User: An aspartate on a strand of ribosome-binding factor A, the target, faces a cluster of basic side chains on my two-helix minibinder.

Target: MPKTFHRTDRVSAQLRRELGTLVHNAVREHGLPSVSVSDVEITRDMAHAKVFVTALMPERSAEAVAGLKELGYRLRMDLARAMKLRHVPELHFHYDDSVDRGEHIDNILRDLPDTLAAEKRRESDEE

Starting binder: SRLKRKIREILEEVLSLAKEYFKIMEKRLKRGFDGGLRNMYMNQYESSKKKVKKLVKEMKDLLAQ

Predicted complex (target, then binder):
Amino acid sequence: MPKTFHRTDRVSAQLRRELGTLVHNAVREHGLPSVSVSDVEITRDMAHAKVFVTALMPERSAEAVAGLKELGYRLRMDLARAMKLRHVPELHFHYDDSVDRGEHIDNILRDLPDTLAAEKRRESDEE
Amino acid sequence: SRLKRKIREILEEVLSLAKEYFKIMEKRLKRGFDGGLRNMYMNQYESSKKKVKKLVKEMKDLLAQ
């Protein structure tokens, strides 16, 4: 099916753009680890928004998500002002682990020669 | 053989992980929230896709012997 724009889709796209800017500025202003907004999932009634963030330094992701949660009320107010809406979704911040999933695959691939060599040695030892 | 069984296990694990990873990354790249980090994600996606395709071919060839 061809994808068509829908009022909810247009508002969601604008929310994603505005949140990207707000989050970028907030992490810089408050000394939080650098993250970016990779996706925003919004309920149909516009009551809740899941904001997925990804970090260049995954080990600091929990710090970044915790800091953004503490700023949640301010970010929501800033979002309402930027979009000129009386009501914007409540923001729920989540770490986006897609980069970690790619790293996991790469680790398996990197270790594969040694894994197979070890299994070959075990097969020889058990004869 | 035990080596071939291990190869099948690894192939199945990588394919399962890759299927989910590529699905998520394609969604993220389509939306493109952060232009700077988007290039990094695109590069990781393409590199992983190439590596997985190469691995699958090599493992299937080994299993066919």
């Amino acid at each position: 099916m061809p994808k068509t724009f829908h009022r909810t889709d247009r508002v969601s796209a604008q929310l994603r753009r505005e949140l990207g800017t707000l989050v970028h500025n907030a992490v810089r202003e408050h000394g939080l680890p650098s993250v970016s907004v990779s996706d925003v999932e919004i309920t149909r009634d516009m009551a809740h928004a899941k904001v997925f963030v990804t970090a260049l330094m995954p080990e600091r992701s929990a710090e970044a998500v915790a800091g953004l949660k503490e700023l949640g009320y301010r970010l929501r107010m800033d979002l309402a002002r930027a979009m000129k809406l009386r009501h914007v979704p409540e923001l729920h911040f989540h770490y986006d682990d897609s980069v970690d999933r790619g790293e996991h695959i790469d680790n398996i691939l990197r270790d594969l020669p040694d894994t197979l060599a070890a299994e070959k040695r075990r097969e020889s030892d058990e004869e | 053989s035990r080596l071939k069984r291990k190869i099948r296990e690894i192939l199945e694990e990588v394919l399962s992980l890759a299927k989910e990873y590529f699905k998520i990354m394609e969604k993220r790249l389509k939306r493109g929230f952060d232009g700077g980090l988007r290039n990094m994600y695109m590069n990781q996606y393409e590199s992983s896709k190439k590596k997985v395709k190469k691995l699958v071919k090599e493992m299937k060839d080994l299993l066919a012997q």

Expert: That is target Asp39, which pairs with binder Lys27, Arg28 and Arg31. The site also runs along a helical stretch of the target, past the hydrophobic Ile105, Leu109 and Leu112 to the charged Glu119. Every structure and outcome here is a model's prediction rather than a laboratory measurement. Each step edits the current lead, and edits carry forward only when they improve on it.

User: In the binder's first helix, Ile10 touches target Leu112, while Arg31 pairs with target Asp39 beside Arg16. If I10P/R31L were built, would it beat the start?

Expert: Probably not; it is predicted to fall short. The model cannot place this binder reliably. Proline may disrupt the helix, but its effect cannot be separated from that of R31L.

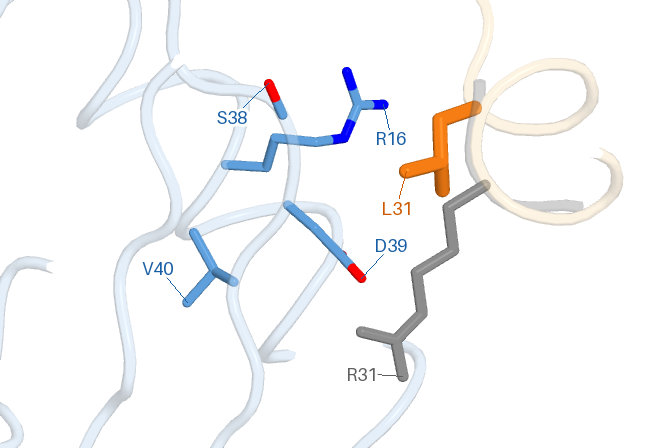
R31L near target Arg16 and Asp39, with the old side chain gray, the new one orange and target residues blue. Dashes in these pictures mark polar contacts in a single prediction; some don't hold up in repeat predictions, and the text doesn't count them.

User: Binder Ile24 rests on target Arg101, and binder Arg28 forms salt bridges with target Asp39 and Asp96. Can I order I24Q/R28H without losing binding?

Expert: No, predicted binding drops, and no dependable arrangement emerges. Histidine, shorter and mostly neutral, probably cannot bridge both aspartates, though I24Q may contribute.

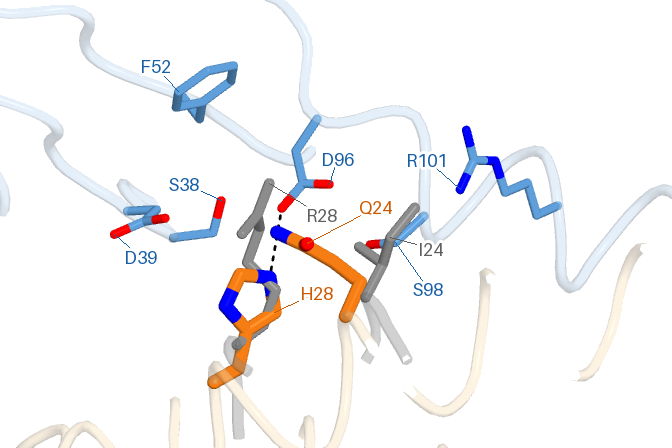
I24Q/R28H near target Asp39, Asp96 and Arg101.

User: Binder Leu17 lies against target His104 and Ile105, and binder Ala18 grazes the latter. Where does L17A/A18L stand?

Expert: Far behind the start in the prediction, with its placement uncertain. Shifting the bulk along the helix may leave a hollow at one position and crowd the next.

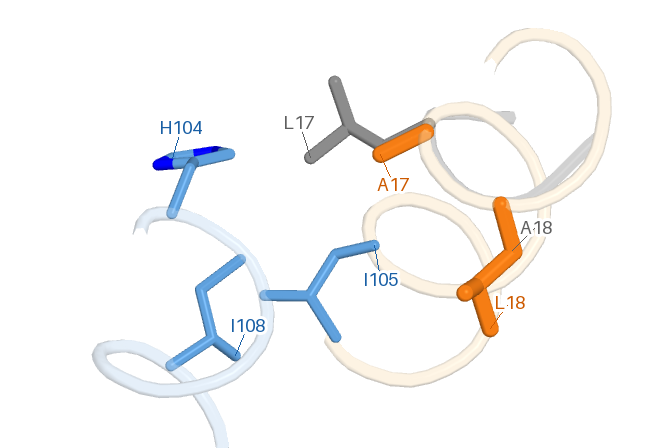
L17A/A18L near target His104, Ile105 and Ile108.

User: Glu58, in the binder's second helix, has no consistent target partner. How does E58Y affect the design?

Expert: It probably outperforms the start, and becomes the current lead. Tyr58 settles against target Leu112, whose nonpolar surface plausibly suits an aromatic ring better than a carboxylate.

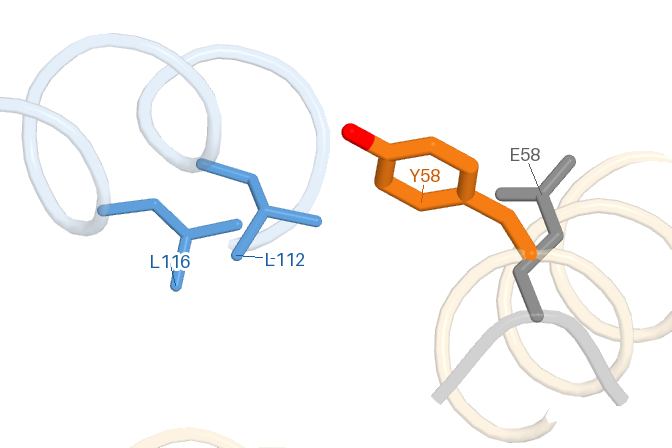
E58Y near target Leu112 and Leu116.

User: Binder Ile10 and Met59 both touch target Leu112. Imagine the current lead with I10K/M59S: how does affinity compare?

Expert: Predicted affinity is lower. Lys10 still reaches that leucine, but Ser59 does not, and binder Tyr58 loses it too. Two polar replacements probably weaken the hydrophobic cluster around it.

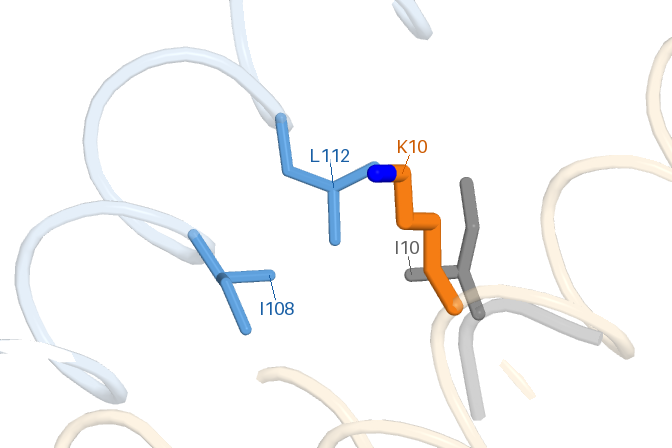
I10K near target Ile108 and Leu112, with the old binder laid onto the new pose.

User: Binder Arg2 pairs with target Glu119 and Glu126 near the like-charged Arg122, and binder Leu55 touches target Leu109. Should I anticipate weaker binding from R2Y/L55G?

Expert: No, better binding is expected, making this the current lead. Tyr2 hydrogen-bonds to target Glu119, and Gly55 only skims target Leu109, which binder Val14 now contacts. Binder Tyr41 also gains a hydrogen bond to target Asp96. Reduced repulsion or a closer fit could be responsible.

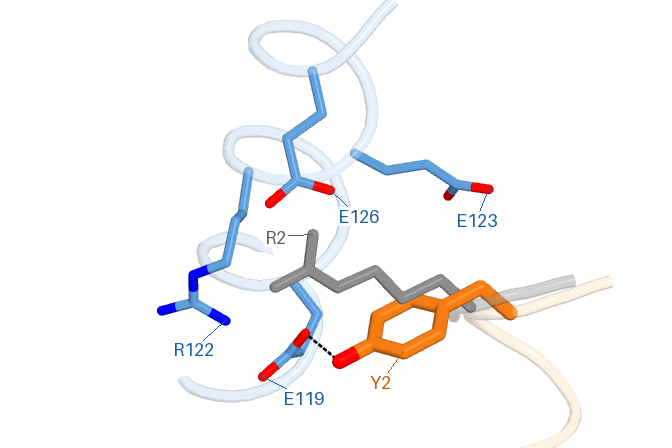
R2Y near target Glu119, Arg122 and Glu126.

User: With binder Gly55 hardly reaching target Leu109, would G55I beat the current lead?

Expert: Probably not; it is modelled as falling short. Ile55 contacts target Leu109 and Leu112, but binder Ile7 loses target Leu116, and binder Gln44 loses its hydrogen bond to target Val99. The branched side chain may prop the two proteins apart elsewhere.

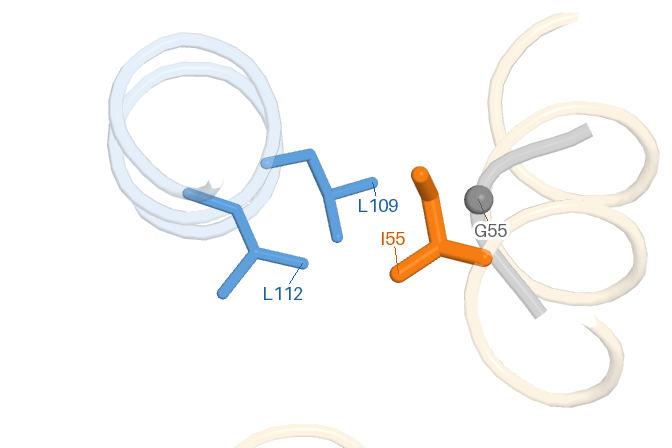
G55I near target Leu109 and Leu112.

User: Binder Val14 touches target Leu109, and binder Gln44 bonds to the backbone of target Val99. Is V14Y/Q44Y safe to order?

Expert: Yes, predicted binding holds steady. Tyr14 meets target Ile105 and Ile108 instead, and Tyr44 leans on target Val99 without the hydrogen bond. Gains may offset losses, and the current lead stays.

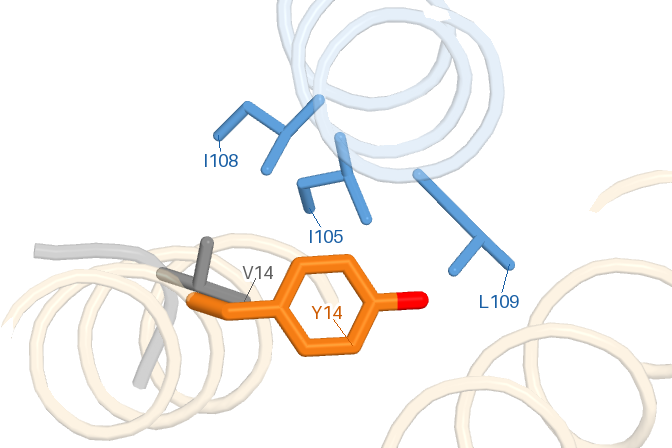
V14Y near target Ile105, Ile108 and Leu109.

User: Binder Lys6 lies along target Glu119. Where does K6H stand?

Expert: Level with the current lead, by prediction. His6 keeps that contact. The lysine shows no salt bridge there, so its charge may matter little.

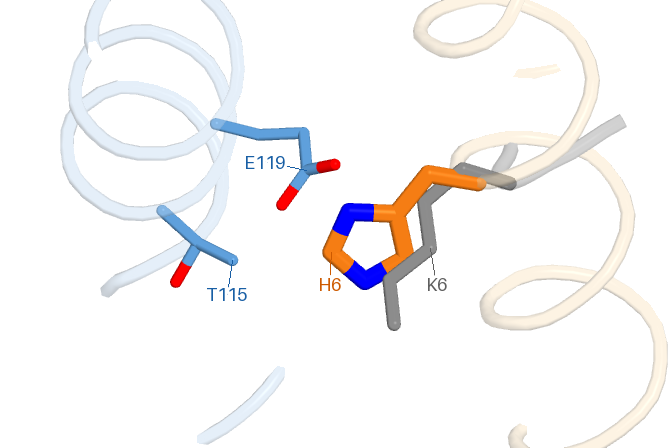
K6H near target Thr115 and Glu119.

User: Binder Arg31 pairs with target Asp39 while pressing against target Arg16. How do you rate R31Y?

Expert: It probably matches the current lead. Tyr31 stays against the target arginine, and relief from like-charge repulsion may balance the lost salt bridge.

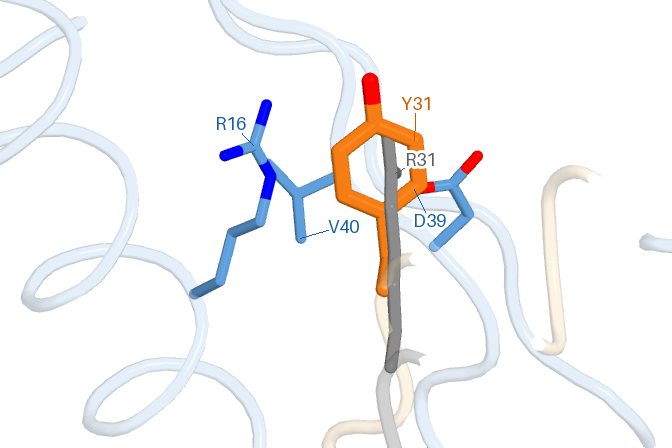
R31Y near target Arg16 and Asp39.

User: Leu37, early in the binder's second helix, touches target Thr54. With only L37A changed, how does affinity compare?

Expert: Computed affinity is roughly unchanged. Ala37 just brushes target Ser36, while binder Ile24 and Met25 pick up target Ser98. A small adjustment of the interface may compensate for the missing bulk.

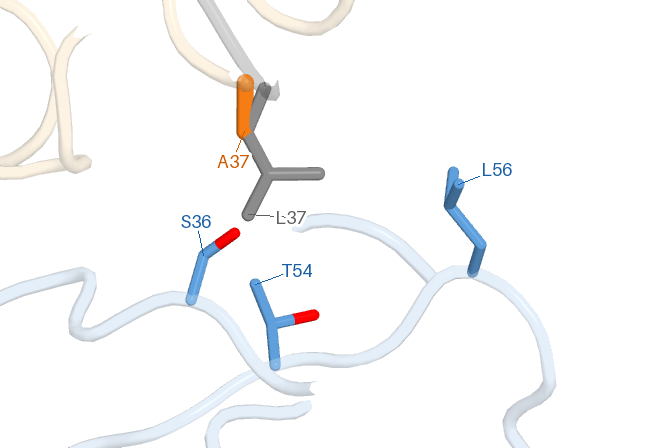
L37A near target Ser36, Thr54 and Leu56.

User: R31D/M59F replaces the binder arginine paired with target Asp39 and the methionine on target Leu112. Would you expect weaker binding?

Expert: Yes, weaker binding is expected. Phe59 keeps the leucine contact, but Asp31 puts negative charge beside target Asp39, and binder Lys27 loses its salt bridge to target Glu41. Repulsion is a plausible cause, although neither edit is isolated.

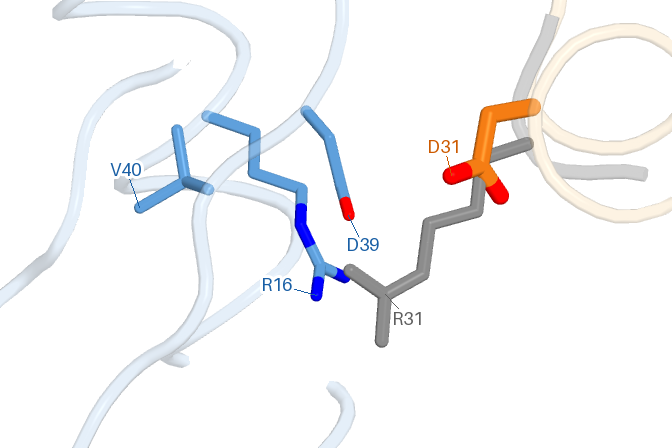
R31D near target Arg16 and Asp39.

User: Binder Tyr2 hydrogen-bonds to target Glu119. Would a Y2F variant beat the current lead?

Expert: Probably not; they are predicted to be even. Phe2 lies against target Glu123 and bonds to it through the binder backbone, suggesting the hydroxyl is dispensable.

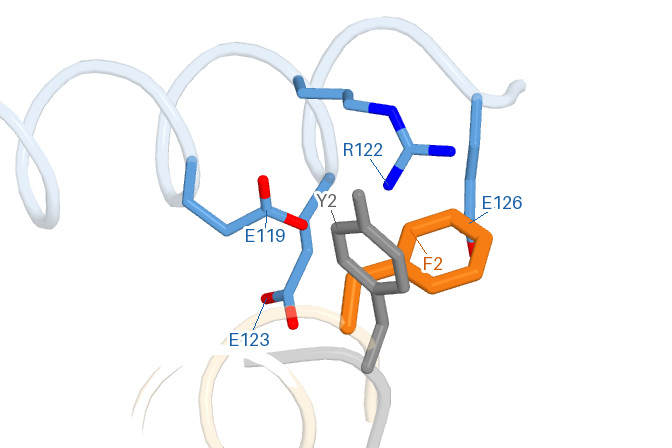
Y2F near target Glu119 and Glu123, with the old binder laid onto the new pose.

User: Binder Ile7 rests on target Leu116. Can I order I7Y without worrying?

Expert: Yes, binding is expected to hold. Tyr7 keeps the same partner, which binder Tyr58 now also reaches. There seems to be room for a ring, though the added contact brings no evident benefit.

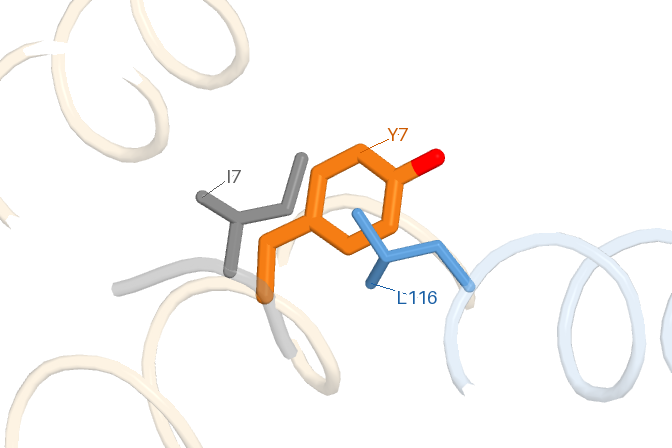
I7Y near target Leu116.

User: Binder Met40 only grazes target Thr54 and Val99. Where does M40L place?

Expert: Alongside the current lead in the prediction. Leu40 has no lasting contact with the target, so probably little is at stake in this exchange.

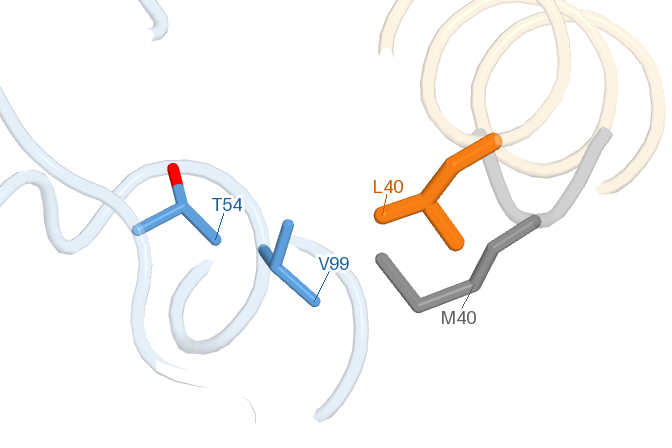
M40L near target Thr54 and Val99.

User: Binder Leu17 sits against target Ile105. Evaluate L17F.

Expert: It probably underperforms the current lead. Phe17 touches target Arg101 and His104 as well as Ile105, so the contacts alone do not explain the drop. The rigid ring may fit less comfortably than leucine.

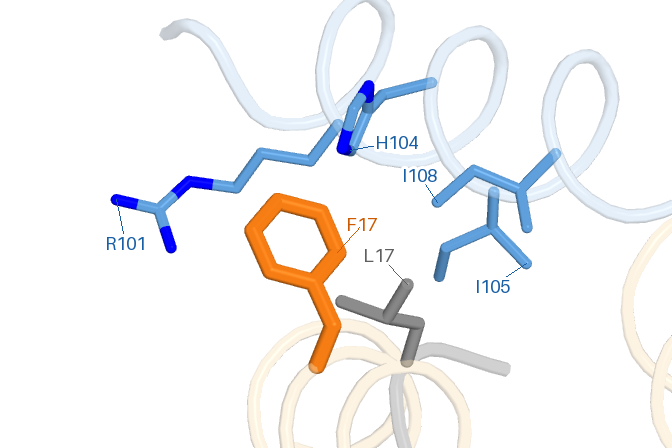
L17F near target Arg101, His104 and Ile105.

User: Binder Arg28 bridges target Asp39 and Asp96, and binder Leu37 meets target Thr54. Picture R28P/L37M: what happens to affinity?

Expert: Modelled affinity is lower. Met37 contacts target Ser36, while Pro28 scarcely reaches target Ser38 and makes neither salt bridge. Lost charge pairing and proline's strain on a helix are likely reasons, though L37M may share the cost.

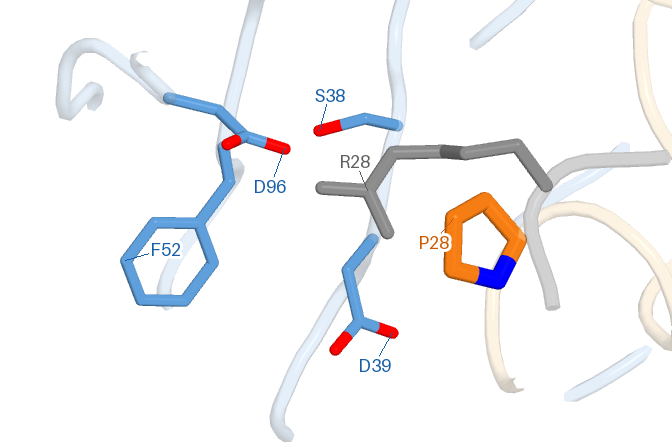
R28P near target Ser38, Asp39 and Asp96.

User: R31W gives up binder Arg31, next to target Arg16 and Asp39. Should I anticipate a loss?

Expert: No, comparable binding is predicted. Trp31 lies against target Arg16 with no salt bridge. As with tyrosine, an aromatic face beside that positive charge may be a fair trade.

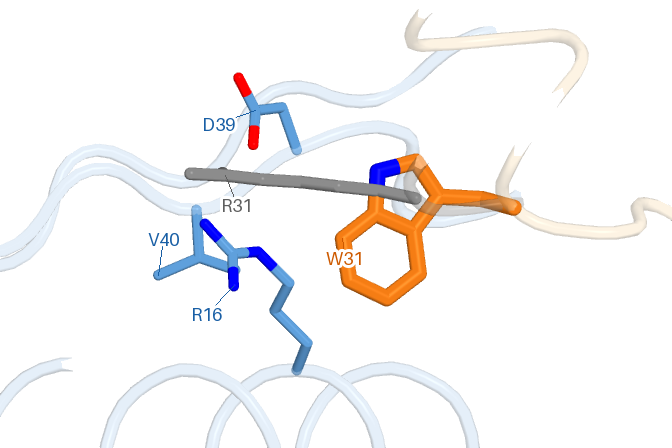
R31W near target Arg16 and Asp39.

User: Gly32, in the loop between the binder's helices, makes no regular target contact. Would G32I beat the current lead?

Expert: Most likely yes, by prediction, and it becomes the current lead. Ile32 covers target Ser38 as binder Phe33 leaves it, and binder Met25 gains target Ser98. A side chain here may help seat the loop against the target strand.

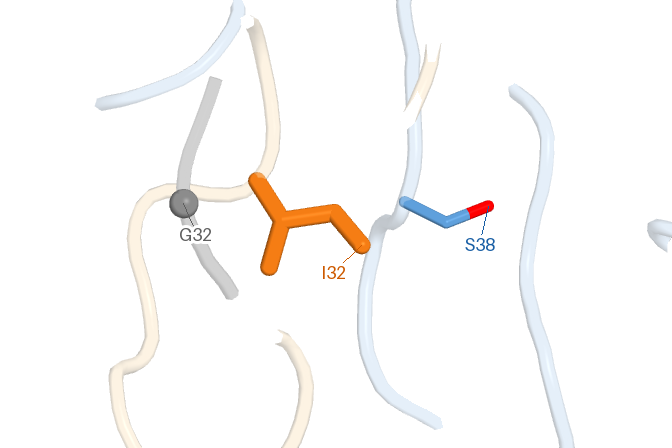
G32I near target Ser38.

User: Which design is best overall?

Expert: The one carrying R2Y/G32I/L55G/E58Y. It is predicted to be far better than the start, with a confidently modelled interface.

Final binder: SYLKRKIREILEEVLSLAKEYFKIMEKRLKRIFDGGLRNMYMNQYESSKKKVKKGVKYMKDLLAQ

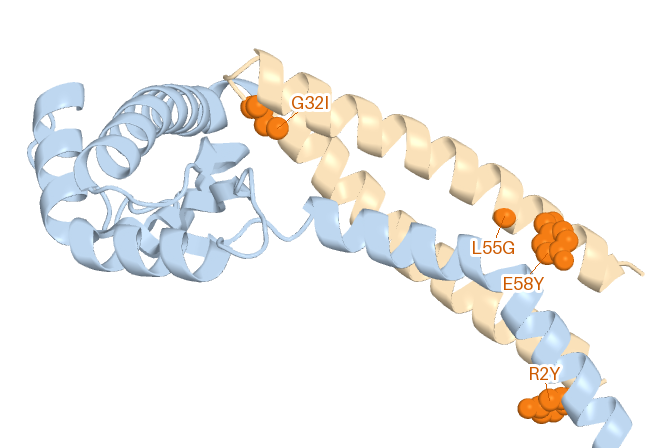
The final complex, with the target pale blue, the binder pale orange and side chains that differ from the start as orange spheres.

User: What does this target want from a binder?

Expert: The predictions favor positive charge facing the target's acidic patch: binder Arg28 between target Asp39 and Asp96, and binder Lys27 beside target Asp39 and Glu41. Binder position 31 accepts arginine, tyrosine or tryptophan, and isoleucine at 32 suits target Ser38.

Along the target's helical stretch, they favor fitted hydrophobic side chains: binder Leu17 and Tyr21 on target Ile105, and binder Ile10, Tyr58 and Met59 around target Leu112. Binder Tyr41 and Gln44 add hydrogen bonds, though the roles of Tyr21, Lys27 and Tyr41 rest on modelled contacts alone. In the binder, position 2 takes tyrosine or phenylalanine, position 55 prefers glycine to isoleucine, and positions 6, 7, 37 and 40 tolerate the replacements tried.

The predictions disfavor phenylalanine at binder position 17. Less certainly, because the edits come in pairs, they also argue against proline in the first helix, removing Leu17 or Arg28, an acid facing target Asp39, and polar side chains around target Leu112.